The binder covered a largely helical surface on an OsmC family peroxiredoxin from Saprospirales, where methionine, isoleucine, leucine and tyrosine side chains lay among lysines, arginines and an aspartate.

Target sequence: MKITLKSGENLERFTASNKAGHSIQLSGDDSAVGPMQAVLMAAAGCSTIDIVMILKKMRQEVRHIEVEVEGTRREEIPRVYTDIHLHYKVYGKVKEKKMERAVALSLEKYCSVVLMLEKTAKISSSFSIDKDFVA

Starting minibinder, 80 residues: GEPTVHADDGPRARRELRRLVRSTKRRLSRRASPRRARLYDQLEADIADFLGSVLEEPGESVAQSDVASAFEDLYAFVQR

The two are predicted to dock like this:
């Protein structure tokens, strides 16, 4: 897997792209996503894709999902994450035990991003299920 | 029709599912590279677990095609 990162005139603003031309904007000056925020976004994306697929295989009806990720960093350099919490809010006809299983299986086995981060950070999770959603 | 396990098979449904998952894995693995076959071996227990949860609901069933789809979909996920 390969990505490229290019600056423009602002050397604190970058476009990072894959070979297919999909891209994200990164910055060091708050004009786009920060690199440490992008780490949390990768954890959210990777784990949510697993959870949705697992719930689908369990024939749960997932209409919508939202994820909030909060990271706490060391005070000293290097300012790595020490704690990362992922909260999954699923909207649909989803049974609690099946949601619990899907989250656990993603974070403990299938989510490569979280498993990498867990070498240096404490990973925790929670979820809520909203069965009374409006179309 | 294709081999299918029914929730209404009662206490035997999980055992029948494990057999269906193993036999489906073997069939897919004959057409697969050695690496792909080894990954299928690592997925077998989890696939039996997911699809077993479907059989907790009355009237549900799991067909061989559901099992094959699960192997292929999870294999794609572990490649990313």
């Amino acid at each position: 897997m390969k990505i490229t990162l290019k600056s423009g005139e602002n050397l604190e603003r970058f476009t990072a792209s894959n070979k297919a031309g999909h891209s994200i904007q990164l910055s060091g000056d708050d004009s786009a996503v920060g690199p440490m925020q992008a780490v949390l976004m990768a954890a959210a994306g990777c784990s949510t894709i697993d959870i949705v697929m697992i719930l689908k295989k369990m024939r749960q009806e997932v209409r919508h999902i939202e994820v909030e990720v909060e990271g706490t960093r060391r005070e000293e350099i290097p300012r790595v994450y020490t704690d990362i919490h992922l909260h999954y809010k699923v909207y649909g006809k989803v049974k609690e035990k099946k949601m619990e299983r899907a989250v656990a299986l993603s974070l403990e086995k299938y989510c490569s991003v979280v498993l990498m981060l867990e070498k240096t950070a404490k990973i925790s999770s929670s979820f809520s299920i909203d069965k009374d959603f409006v179309a | 029709g294709e081999p299918t396990v029914h929730a209404d098979d009662g206490p035997r449904a999980r055992r029948e599912l494990r057999r269906l998952v193993r036999s489906t894995k073997r069939r897919l693995s004959r057409r697969a590279s050695p690496r792909r076959a080894r990954l299928y071996d690592q997925l077998e227990a989890d696939i039996a677990d997911f699809l077993g949860s479907v059989l907790e609901e009355p009237g549900e069933s799991v067909a061989q095609s559901d099992v094959a789809s699960a192997f292929e979909d999870l294999y794609a996920f572990v490649q990313r």

All structures were computed, and the effects on binding were predicted from them, not measured. The binder engaged mainly through its second and third helices. Each mutant was built on the best design so far, the parent, and compared with it.

With p.Asp66Ile, predicted binding came out weaker than for the parent. Asp66, in the binder's third helix, had formed a salt bridge with target Arg59. Isoleucine cannot pair with that charge, which probably explains the loss, although the mutant could not be placed reliably.

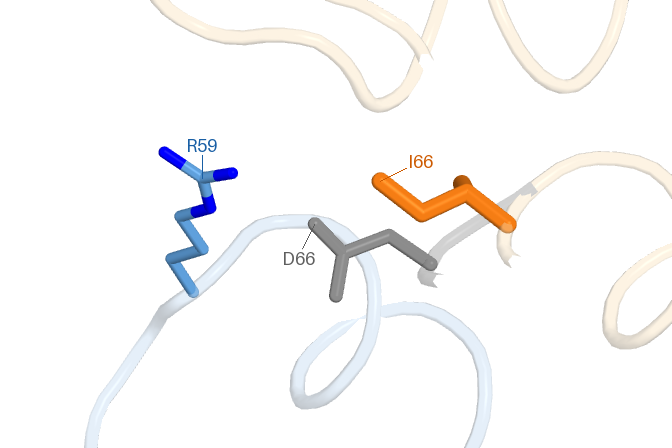
The p.Asp66Ile edit beside target Arg59, with the old side chain gray, the new one orange and target residues blue. In every panel, a dashed line is a polar contact in that particular model; the text goes by what most predictions agree on, which may be fewer bonds.

Once p.Arg80Lys was engineered in, the binder was an essentially unchanged partner in the prediction. Its C-terminal arginine had paired with target Asp50. Lysine kept the charge but found no lasting contact, and binder Asp46 left target Leu105, neither at any evident cost.

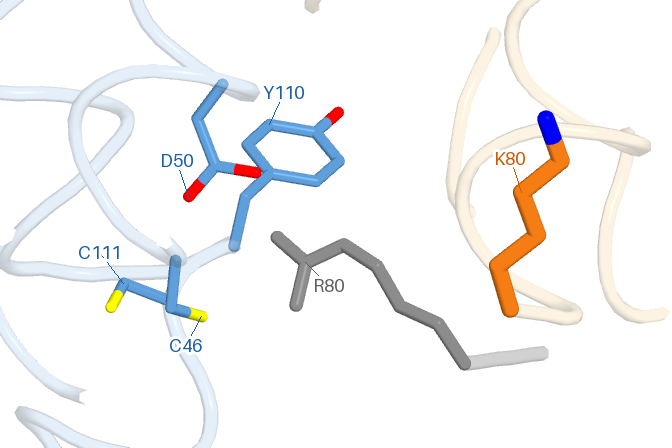
The p.Arg80Lys edit with target Cys46, Asp50, Tyr110 and Cys111.

When p.Leu74Phe was applied, the computed hold on the target stayed about the same. In the binder's third helix, leucine had rested against target Met53 and Tyr110, and the larger ring added Ile54. Contacts elsewhere with target Lys98, Leu105 and Lys109 were lost, perhaps cancelling the gain.

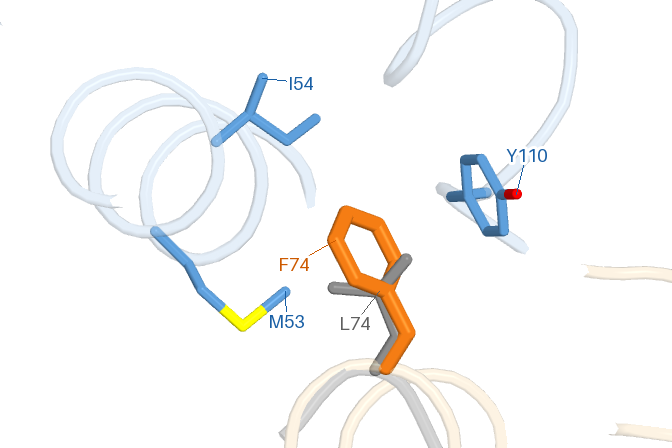
The p.Leu74Phe edit with target Met53, Ile54 and Tyr110.

After p.Val54Leu, the modelled complex was about as stable as before. Either side chain at this second-helix position lay against target Met58 and Arg59, so the extra carbon reached no new partner.

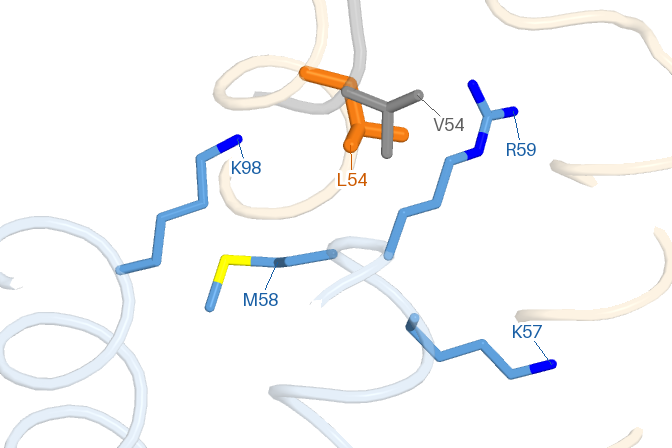
The p.Val54Leu edit with target Lys57, Met58, Arg59 and Lys98.

With p.Asp46Gln, computed binding fell below the parent's. From the binder's second helix, Asp46 had touched target Leu105, formed a salt bridge with Lys109 and hydrogen-bonded to Tyr110. The mutant's placement was uncertain, but a longer, neutral amide would plausibly suit that arrangement less well.

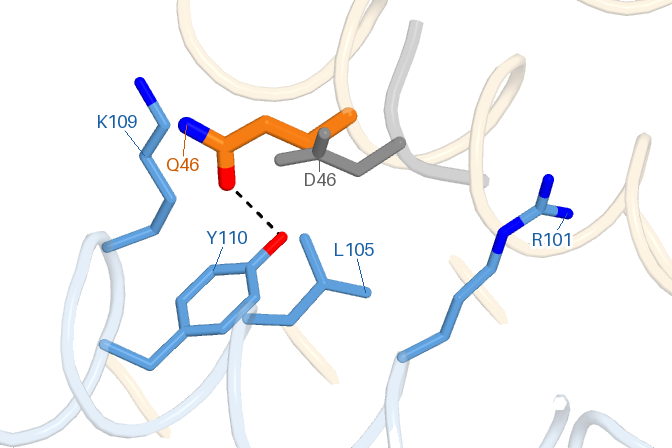
The p.Asp46Gln edit with target Arg101, Leu105, Lys109 and Tyr110.

Engineering in p.Val62Asp gave the target a far looser predicted partner. Val62, on the binder's second strand, had only grazed target Arg59, and no dependable bound arrangement emerged for aspartate. So slight a contact does not explain so large a loss.

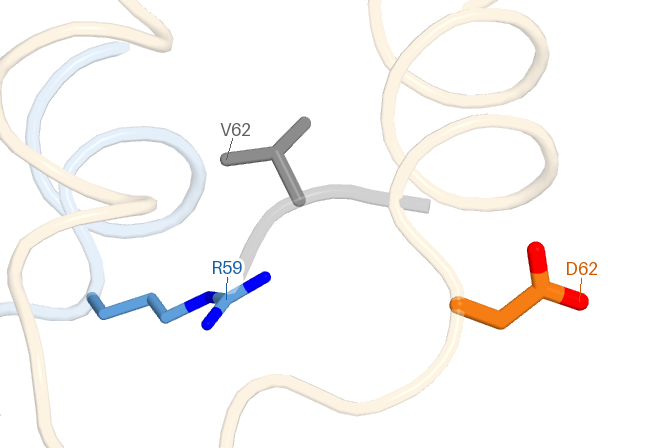
The p.Val62Asp edit, laid onto the parent's pose, with target Arg59.

When p.Leu74Ile was introduced, binding was expected to persist much as before. Isoleucine, which branches closer to the backbone, kept target Met53 but gave up Tyr110, and binder Asp46 lost its contact with target Leu105. This packing apparently had some slack.

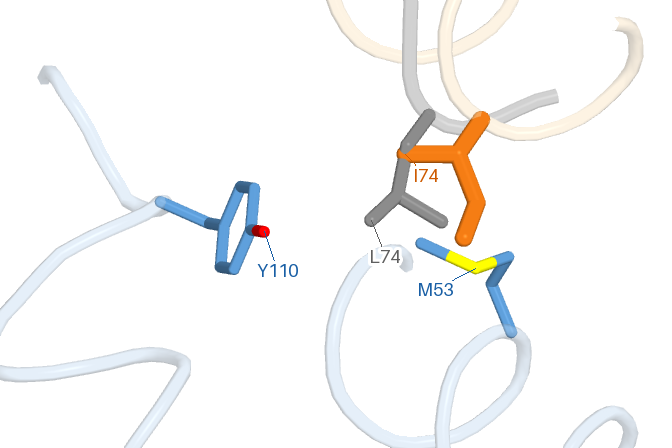
The p.Leu74Ile edit with target Met53 and Tyr110.

Owing to p.Phe50Val, the modelled complex strengthened, and this mutant became the parent. Phe50, in the binder's second helix, had spread across target Ile54, Lys57, Met58 and Leu105, whereas valine met only Lys57 and Met58. The ring may have crowded the interface, but the contacts alone do not account for the gain.

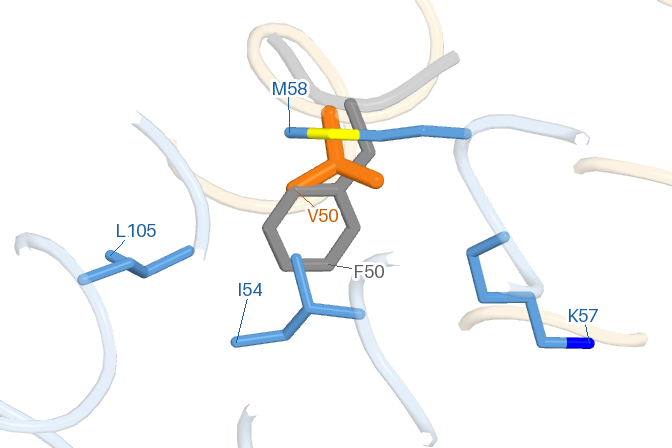
The p.Phe50Val edit with target Ile54, Lys57, Met58 and Leu105.

With p.Val54Gln, predicted affinity came out lower than the parent's. Glutamine retained valine's contacts with target Met58 and Arg59 and added a hydrogen bond to the Met58 backbone. However, binder Ser53 lost its backbone hydrogen bond to target Lys98, and binder Glu56 its salt bridge to target Lys97, which may have outweighed the new bond.

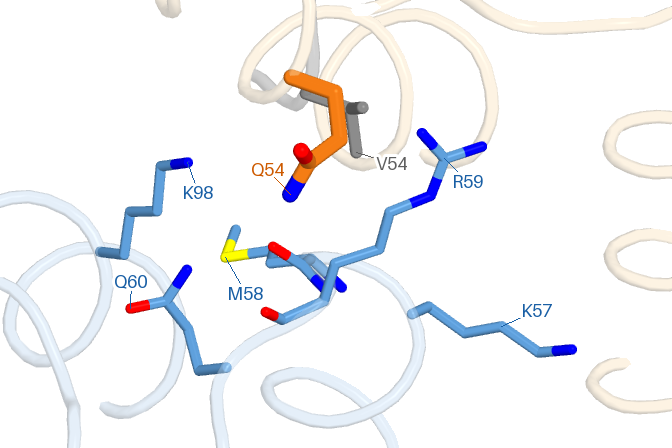
The p.Val54Gln edit with target Lys57, Met58, Arg59, Gln60 and Lys98.

A binder carrying p.Arg80Glu was predicted to be much the same partner for the target. In this parent, the terminal arginine only brushed target Ile49, and glutamate only brushed target Met1. A residue so lightly engaged could presumably reverse its charge at little cost.

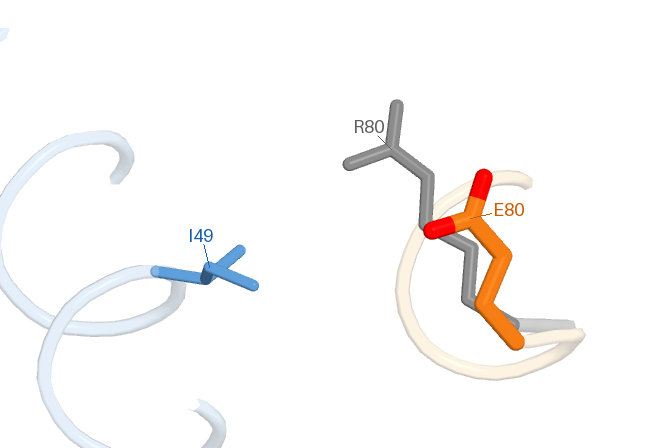
The p.Arg80Glu edit with target Ile49.

When p.Leu74Phe was applied to the Val50 parent, computed binding strengthened, and the edit was kept. Here leucine had reached only target Met53, while phenylalanine also reached Tyr110. Binder Arg80 settled against target Ile49, though binder Glu56 lost its salt bridge to target Lys97. Since the same edit had been neutral alongside binder Phe50, the smaller valine may have made room for the ring.

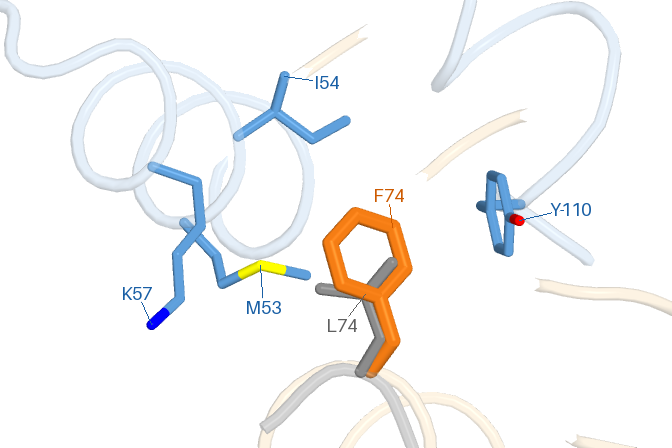
The p.Leu74Phe edit with target Met53, Ile54, Lys57 and Tyr110.

As a result of p.Glu57Tyr, the predicted complex weakened. Glu57, in a binder loop, had formed salt bridges with target Lys95 and Lys98. Tyrosine still lay against both, and binder Ser53 gained contact with Lys98, but this apparently could not replace the negative charge.

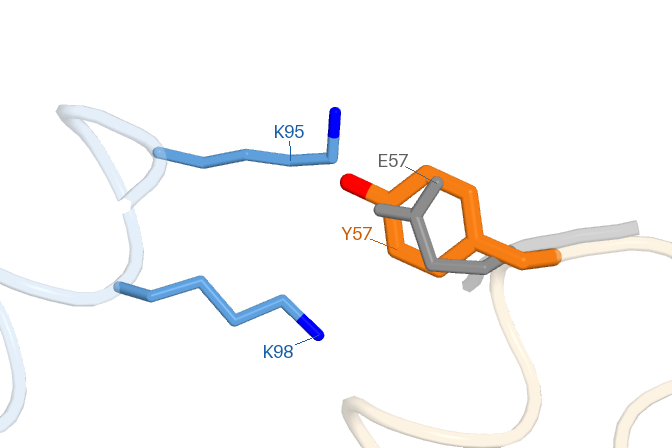
The p.Glu57Tyr edit with target Lys95 and Lys98.

With p.Arg80Lys, now alongside binder Val50 and Phe74, predicted binding came out stronger, and the edit was carried forward. Arginine had by now been touching target Ile49 and pairing with Asp50. Lysine did both and added Cys46, while binder Phe77 left target Ile49. Lysine had found no such seat in the starting design, so the intervening edits probably altered how the terminus lay.

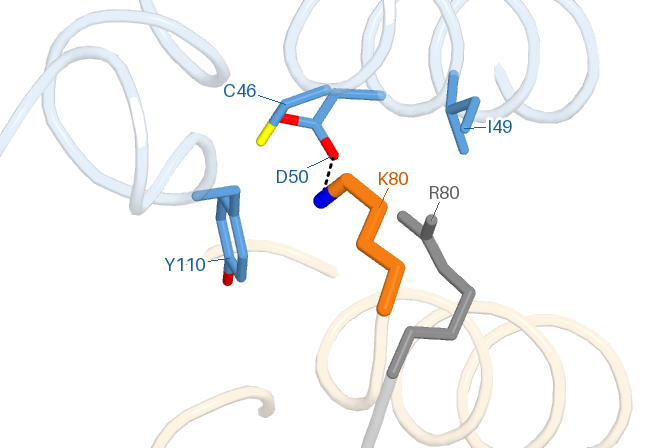
The p.Arg80Lys edit with target Cys46, Ile49, Asp50 and Tyr110.

Building in p.Val62Tyr made the binder a much looser partner in the model. Where valine had skimmed target Arg59, tyrosine pressed against it and hydrogen-bonded to the backbone of target Lys57. Binder Leu51 also reached Lys57, while binder Ser53 lost its backbone bond to target Lys98. Aspartate had fared badly here too, suggesting that valine supported the binder's own structure.

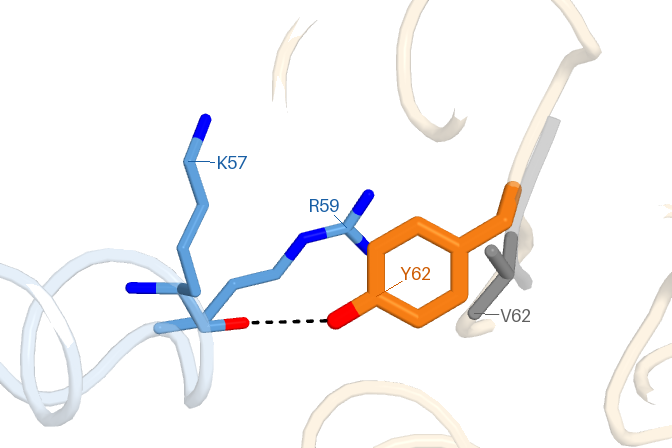
The p.Val62Tyr edit with target Lys57 and Arg59.

When p.Leu43Met was applied, the hold on the target was predicted to tighten, and this mutant became the parent. Leu43, in the binder's second helix, had leaned on target Tyr110, which methionine scarcely reached. The contacts leave the gain unexplained, though a flexible, unbranched chain may have eased nearby packing.

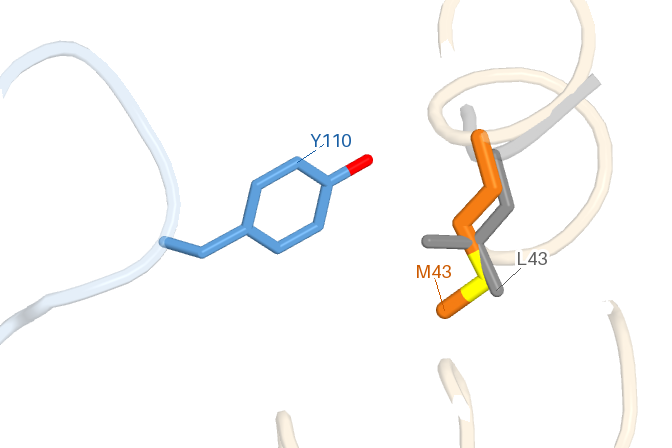
The p.Leu43Met edit with target Tyr110.

Following p.Arg19Ala, the computed complex held about as well as before. Neither side chain, on the binder's first helix, made a persistent contact with the target, consistent with a position outside the interface.

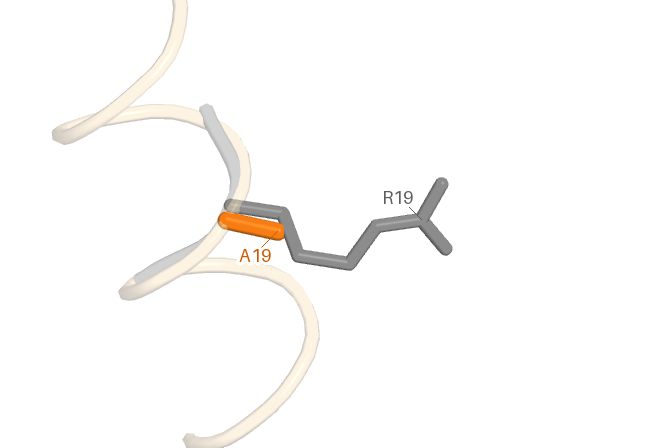
The p.Arg19Ala edit, with no target residue near enough to draw.

With p.Phe77Met, predicted binding came out stronger than for the parent, and the edit was kept. Phe77, in the binder's third helix, had been touching only target Met53. Methionine kept that contact and added target Asp50 and Tyr110, perhaps because it could follow a surface that the rigid ring could not.

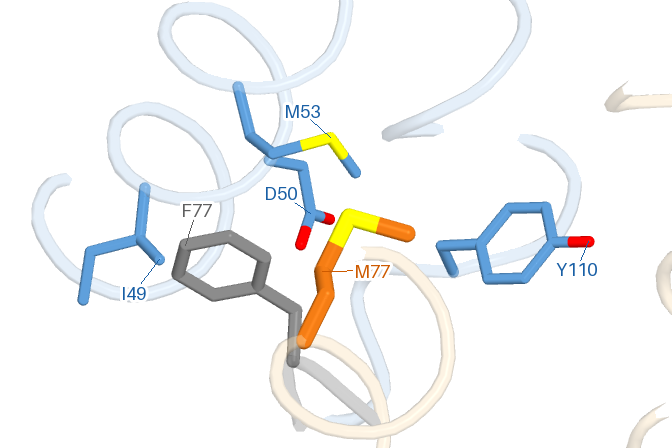
The p.Phe77Met edit with target Ile49, Asp50, Met53 and Tyr110.

The best design overall was p.Leu43Met + p.Phe50Val + p.Leu74Phe + p.Phe77Met + p.Arg80Lys. It had a confidently modelled interface and was predicted to bind far better than the start.

Its sequence: GEPTVHADDGPRARRELRRLVRSTKRRLSRRASPRRARLYDQMEADIADVLGSVLEEPGESVAQSDVASAFEDFYAMVQK

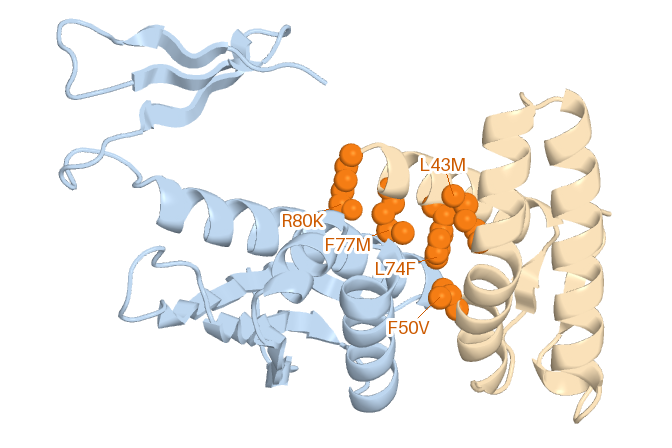
The whole final complex, with the target pale blue, the binder pale orange and side chains that differ from the start as orange spheres.

Against this target, the predictions favored a well-fitted hydrophobic centre over sheer bulk. On the binder, that meant a small Val50 against target Ile54, Lys57 and Met58, an aromatic Phe74 and a flexible Met77 against target Met53 and Tyr110, methionine at position 43, and valine or leucine at 54. Binder Lys80 suited the patch around target Asp50, but like Phe74 it helped only once other edits were in place.

Around that centre, the predictions favored acidic binder residues facing the target's positive charges: Asp46 for Lys109, Glu57 for Lys95 and Lys98, and Asp66 for Arg59. They argued against removing those charges, against glutamine at binder position 54, and most strongly against replacing binder Val62 with aspartate or tyrosine.